User: The target is the DUF1540 domain-containing protein from Cellulomonas, and the binder is a nanobody, each numbered sequentially from its first residue.
Target: MSTLAELPPVASCSVDGCSYNDHHSCHAAAITVGGTGDAQCATFIPLSAKGGLDKVVSHVGACQRQDCQHNAHLECGADSIRVGAGHDLADCLTFAPR
Starting nanobody: QVKLQESGGGLVQPGESLTLSCAVSVRTLIINLMGWYRQAPGKQREMVASIFINGATNYLDSVKGRFTVSRDNTKNTVKLQMNSLKPEDTAIYYCNAYSLSLGSLSRYWGQGTQVTVSS
Every effect discussed here comes from a computed interface score on a modelled structure, not from a measurement. The starting nanobody is the first template. What does the mutation leucine 33 to glutamic acid do in CDR1?

Reply: It is predicted to be harmless, with no real change either way, so the template stays as it was. The binder's Leu33 rests against the target's Phe44; Glu33 leaves that ring and touches the target's Leu89 instead. Nearby, the binder's Ile53 now meets Ser48, Ala56 meets Asp16, and the side chain of Asn58 hydrogen-bonds to the backbone of Ser14. These gains may offset the lost nonpolar contact with Phe44.

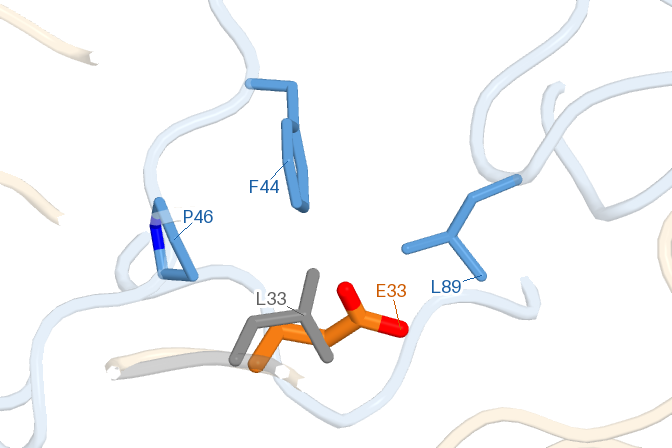
Leucine 33 to glutamic acid, old side chain gray and new one orange, beside the target's Phe44, Pro46 and Leu89 in blue. The close-ups each come from a single predicted structure, whose polar contacts are dashed; some don't hold up in repeat predictions, and the text doesn't count them.

User: What about a candidate with leucine 33 to methionine, asparagine 58 to histidine in CDR2 and arginine 107 to tyrosine in CDR3?

Reply: This one is predicted to bind much worse, and the template is kept. In the template, Leu33 sits on the target's Phe44, Asn58 on Leu89, and Arg107 forms a salt bridge with Asp88. The model gives none of the three replacements a placement to trust. Tyrosine has no positive charge to pair with Asp88, which may contribute, but the three mutations cannot be told apart.

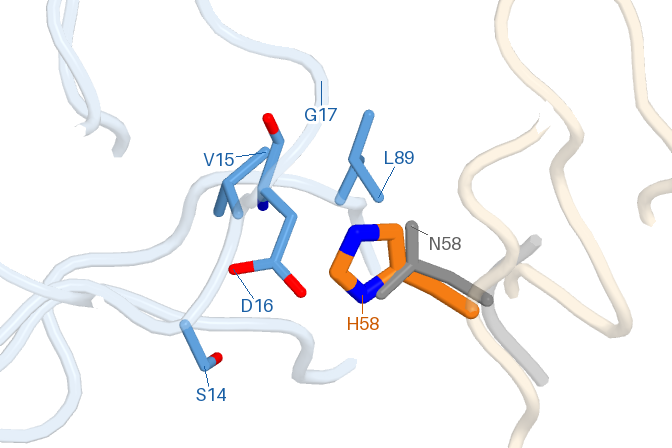
Asparagine 58 to histidine, with the target's Ser14, Val15, Asp16, Gly17 and Leu89.

User: Next, leucine 33 to alanine, together with serine 50 to glycine and phenylalanine 52 to isoleucine, both in CDR2?

Reply: The trio is expected to hurt badly, so nothing is carried forward. Phe52 has the broadest reach of these residues, lying against the target's Gly17, Phe44, Pro46 and Leu89. Leu33 adds contact with Phe44, while Ser50 merely brushes Leu89. The new side chains have no reliable modelled position. Isoleucine is smaller than phenylalanine and lacks its aromatic ring, a plausible part of the loss, though no mutation is tested alone here.

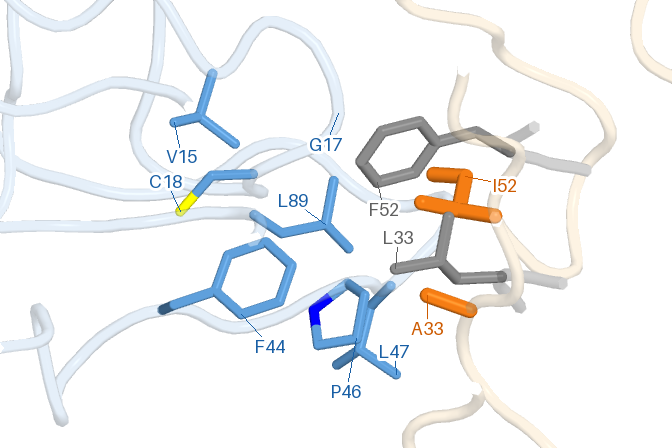
Leucine 33 to alanine and phenylalanine 52 to isoleucine, with the target's Val15, Gly17, Cys18, Phe44, Pro46, Leu47 and Leu89.

User: And phenylalanine 52 to leucine paired with leucine 100 to isoleucine in CDR3?

Reply: That pair is predicted to bind worse, a plain drop, and the template stands. Phe52 covers Gly17, Phe44, Pro46 and Leu89 of the target, while the binder's Leu100 nestles against Ile45 and Leu47. Neither new contact can be read with confidence. Leucine keeps the nonpolar character at 52 but gives up the ring, which may matter; the contribution of isoleucine 100 remains open.

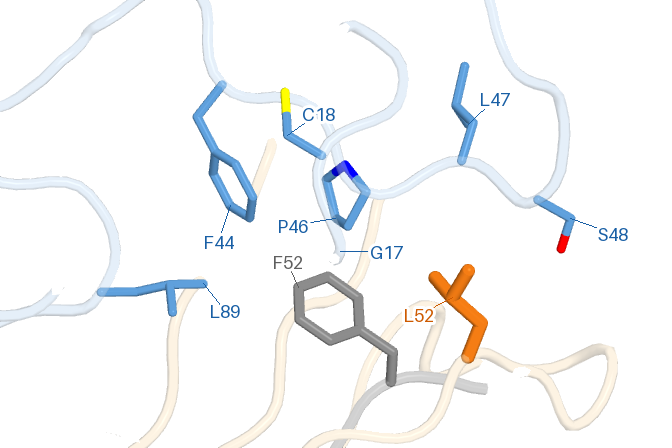
Phenylalanine 52 to leucine, with the target's Gly17, Cys18, Phe44, Pro46, Leu47, Ser48 and Leu89.

User: Suppose tyrosine 98 to isoleucine and arginine 107 to glutamine are made together in CDR3.

Reply: Together they are predicted to be very harmful, and neither is kept. Tyr98 meets the target's Phe44, and Arg107 holds its salt bridge with Asp88. After the change, the model cannot place either side chain dependably. Glutamine is polar but uncharged, so it cannot replace the salt bridge, and that probably costs something. How much is due to isoleucine 98 is unknown.

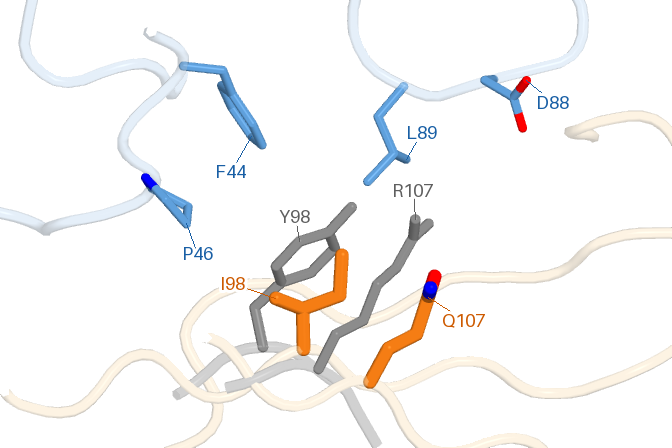
Tyrosine 98 to isoleucine and arginine 107 to glutamine, with the target's Phe44, Pro46, Asp88 and Leu89.

User: How does asparagine 58 to lysine fare on its own?

Reply: It is expected to hurt a great deal, and here the blame falls on a single mutation. The template is unchanged. Asn58 lies against the target's Leu89, whereas Lys58 has no trustworthy modelled contact. A long, positively charged side chain may be a poor match for nonpolar Leu89, although the contacts do not settle the matter.

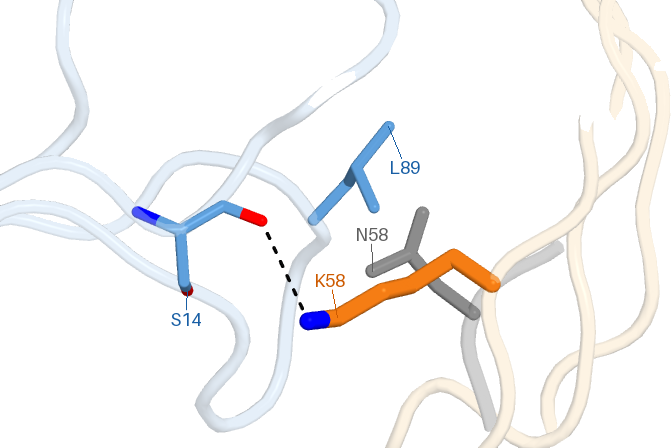
Asparagine 58 to lysine, with the target's Ser14 and Leu89.

User: Now a candidate combining asparagine 32 to glutamine and leucine 33 to asparagine in CDR1 with tyrosine 98 to lysine?

Reply: The prediction is much worse binding, so the template remains. Asn32 rests on the target's Pro46, and its side chain hydrogen-bonds to that residue's backbone. Leu33 and Tyr98 both touch Phe44. Once all three are replaced, no clear contacts can be assigned to them. Lysine puts a charge where an aromatic ring had met Phe44, which could be unfavorable, but the combination hides each share.

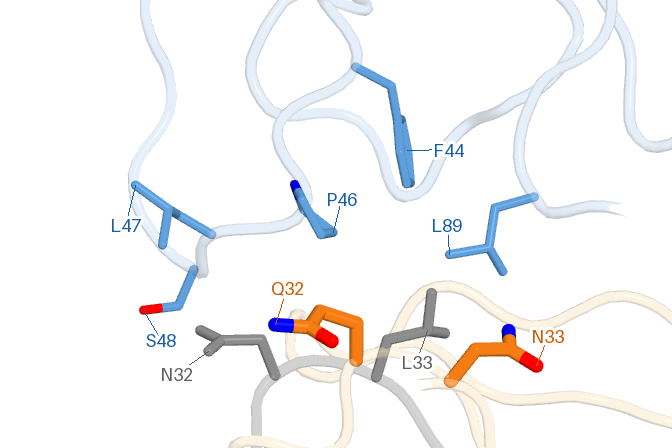
Asparagine 32 to glutamine and leucine 33 to asparagine, with the target's Phe44, Pro46, Leu47, Ser48 and Leu89.

User: What if phenylalanine 52 becomes tryptophan, leucine 100 becomes lysine and leucine 105, also in CDR3, becomes alanine?

Reply: This candidate is predicted to bind much worse and is dropped. The template's Phe52 spans Gly17, Phe44, Pro46 and Leu89, Leu100 touches Ile45 and Leu47, and Leu105 sits on Pro46. The replacements have no dependable modelled contacts. Charged lysine is an unlikely partner for nonpolar Ile45 and Leu47, one possible reason among three. Tryptophan keeps an aromatic side chain at 52, but its larger size may not suit the space.

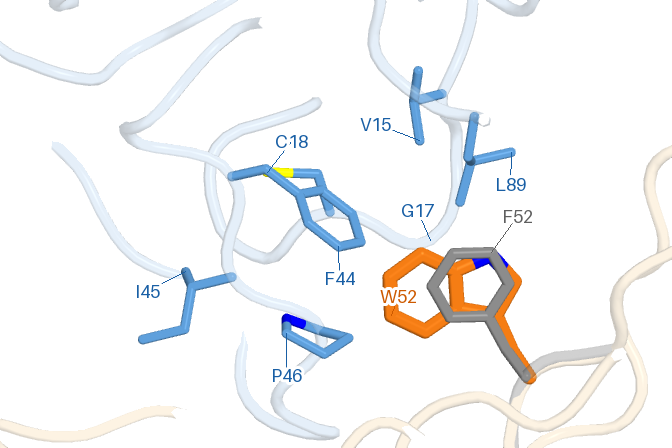
Phenylalanine 52 to tryptophan, laid onto the earlier design's pose, with the target's Val15, Gly17, Cys18, Phe44, Ile45, Pro46 and Leu89.

User: Consider asparagine 32 to tyrosine with phenylalanine 52 to isoleucine.

Reply: The two are predicted to be strongly harmful in combination, leaving the template in place. Asn32 loses its established spot, where it contacts Pro46 and hydrogen-bonds to its backbone, and Phe52 loses its broad nonpolar contact. Neither newcomer is placed convincingly. Isoleucine 52 has now appeared in two poor candidates, which fits a need for the larger aromatic side chain, yet it had company both times.

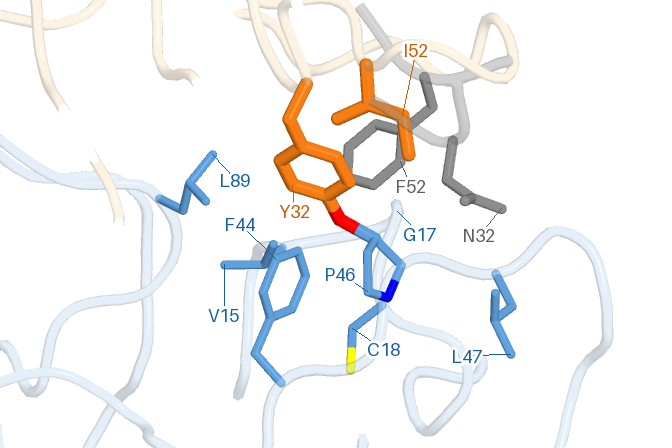
Asparagine 32 to tyrosine and phenylalanine 52 to isoleucine, with the target's Val15, Gly17, Cys18, Phe44, Pro46, Leu47 and Leu89.

User: And leucine 33 to isoleucine with asparagine 58 to aspartic acid?

Reply: This pair is predicted to bind better, and both mutations enter the template. Ile33 keeps Phe44 and adds the target's Pro46 and Leu89, whereas Asp58 only grazes Ser14, Val15 and Ala85. Elsewhere, Ile53 reaches Ser48, Ala56 reaches Asp16, and Tyr98 gains a hydrogen bond to Asp88, while Phe52 gives up Leu89. The wider nonpolar contact of Ile33 is a likely benefit, but the pair does not prove which mutation helps.

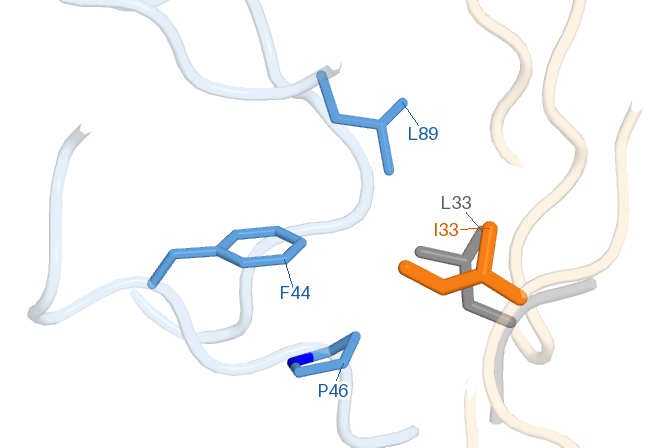
Leucine 33 to isoleucine, with the target's Phe44, Pro46 and Leu89.

User: With that template, what happens when isoleucine 53 in CDR2 and arginine 107 both become glutamic acid?

Reply: The double mutation is expected to hurt severely, so it goes no further. Ile53 had touched the target's Ser48 and Arg107 had paired with Asp88; neither glutamic acid keeps a lasting contact with the target. Tyr98 also loses its hydrogen bond to Asp88. At 107, the charge is reversed opposite a negative aspartic acid, so repulsion is a reasonable inference. The effect of Glu53 cannot be separated.

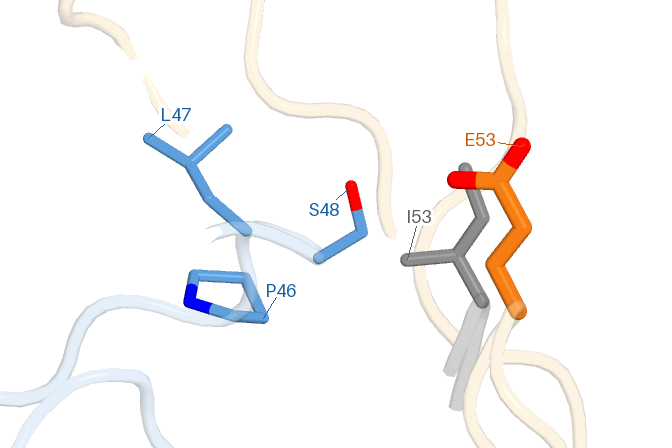
Isoleucine 53 to glutamic acid, with the target's Pro46, Leu47 and Ser48.

User: Does asparagine 54 to phenylalanine, alone in CDR2, change much?

Reply: Yes: it is predicted to bind much worse, and the template keeps Asn54. That residue makes only light contact with the target's Asp16, Gly17 and Lys50, and Phe54 has no credible modelled position. A bulky nonpolar ring may be unwelcome beside charged Asp16 and Lys50. Since this mutation stands alone, the loss belongs to it, even though so little contact was at stake.

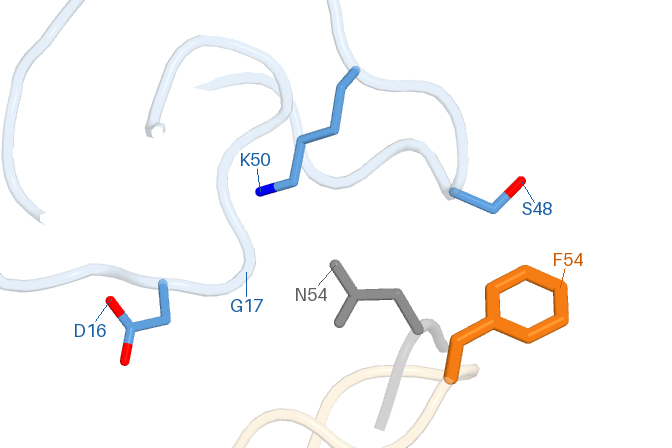
Asparagine 54 to phenylalanine, with the target's Asp16, Gly17, Ser48 and Lys50.

User: How about phenylalanine at two positions, replacing asparagine 32 and serine 50?

Reply: That is predicted to be very harmful, and the template does not move. Asn32 contacts Pro46 and hydrogen-bonds to its backbone; Ser50 makes slight contact with Leu89. The model offers no firm position for either ring. Phenylalanine's side chain cannot form the hydrogen bond that asparagine makes, a probable cost at 32, but crowding at 50 could matter as well.

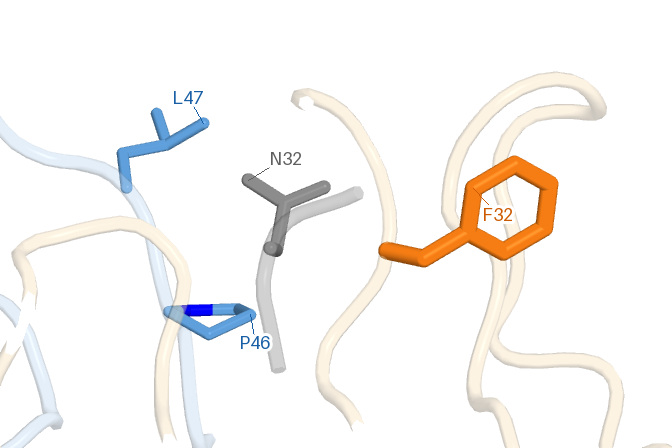
Asparagine 32 to phenylalanine, with the target's Pro46 and Leu47.

User: Take aspartic acid 58 to leucine, by itself.

Reply: It is predicted to be helpful, so Leu58 joins Ile33 in the template. Asp58 scarcely met the target, while Leu58 lies against Val15, Ala85 and Leu89. Ile33 gives up its own contact with Leu89. Exchanging a charged side chain for a nonpolar one among these nonpolar neighbors plausibly explains the gain, and no other mutation shares the credit.

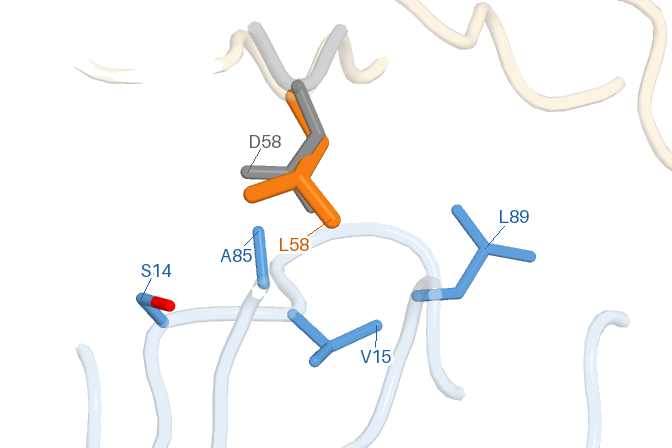
Aspartic acid 58 to leucine, with the target's Ser14, Val15, Ala85 and Leu89.

User: Then leucine 58 to methionine, tyrosine 98 to glutamine and leucine 100 to methionine, all at once?

Reply: The set is predicted to bind better, and all three mutations are carried forward. Met58 keeps Val15, Ala85 and Leu89, and Met100 holds Leu47 while adding Ile45. Gln98 gives up the hydrogen bond to Asp88 that Tyr98 made and just skims Leu89. Methionine is nonpolar, so it plausibly suits both sites, but the individual contributions are unresolved.

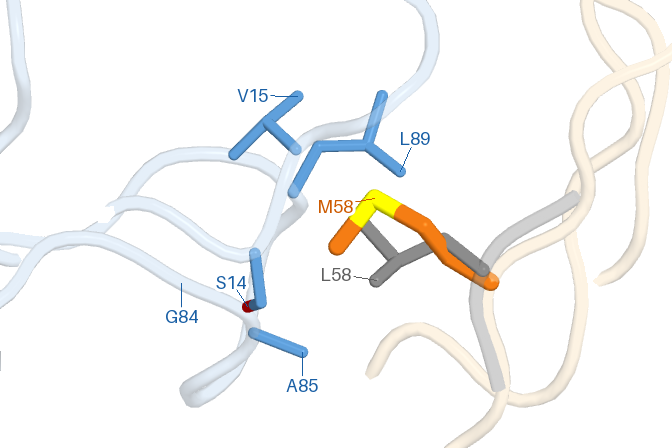
Leucine 58 to methionine, with the target's Ser14, Val15, Gly84, Ala85 and Leu89.

User: What do isoleucine 33 to tyrosine and asparagine 54 to aspartic acid do to this template?

Reply: They are expected to hurt badly, and the template is retained. Ile33 touches Phe44, Pro46 and Leu89, while Asn54 lightly meets Asp16, Gly17 and Lys50. Neither replacement has a position worth relying on. Tyrosine is larger than isoleucine and may not fit the same space, but aspartic acid 54 could also be responsible.

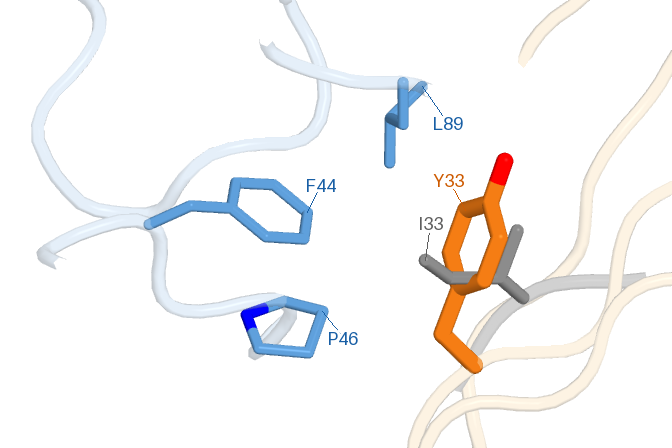
Isoleucine 33 to tyrosine, with the target's Phe44, Pro46 and Leu89.

User: Which design is best overall?

Reply: It is the current template, with Ile33, Met58, Gln98 and Met100, and it is predicted to bind much better than the starting nanobody.
Best design: QVKLQESGGGLVQPGESLTLSCAVSVRTLIINIMGWYRQAPGKQREMVASIFINGATMYLDSVKGRFTVSRDNTKNTVKLQMNSLKPEDTAIYYCNAQSMSLGSLSRYWGQGTQVTVSS

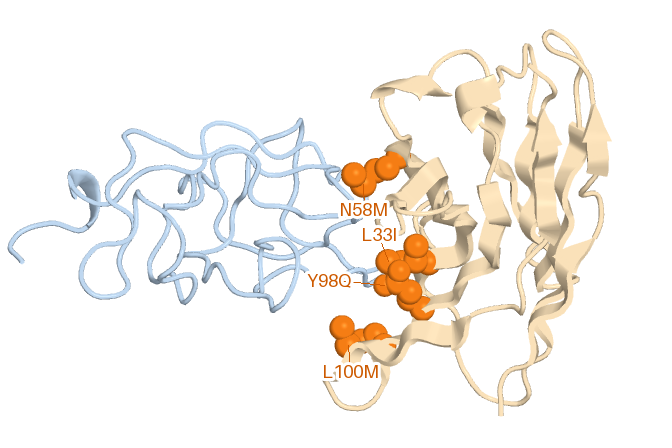
The whole complex, target pale blue and binder pale orange, with the side chains that differ from the start as orange spheres.

User: What does this target want from a binder?

Reply: The predictions favor a nonpolar surface over the target's Phe44, Pro46 and Leu89, anchored by polar contacts at its edges. Phe52 is central: isoleucine, leucine and tryptophan there all came in poorer candidates, though never alone. At 33, isoleucine looks suitable; glutamic acid was tolerated, so a nonpolar side chain is not strictly required. Position 58 favors leucine or methionine beside Val15, Ala85 and Leu89, and lysine is best avoided. Position 100 seems to suit methionine against Ile45 and Leu47, with lysine a doubtful choice.

Arg107 is worth keeping for its salt bridge with Asp88, since tyrosine, glutamine and glutamic acid all appeared in much poorer combinations. Asn32 likewise deserves caution, as does Leu105 against Phe44 and Pro46. Position 98 is less clear: glutamine was accepted in a better combination, while isoleucine and lysine came with losses. At 54, phenylalanine should be avoided. The framework residues Tyr37, Gln44, Glu46 and Met47 contact Asp38, His87, Asp88 and Leu89; no replacement was tried there, so keeping them is the cautious choice.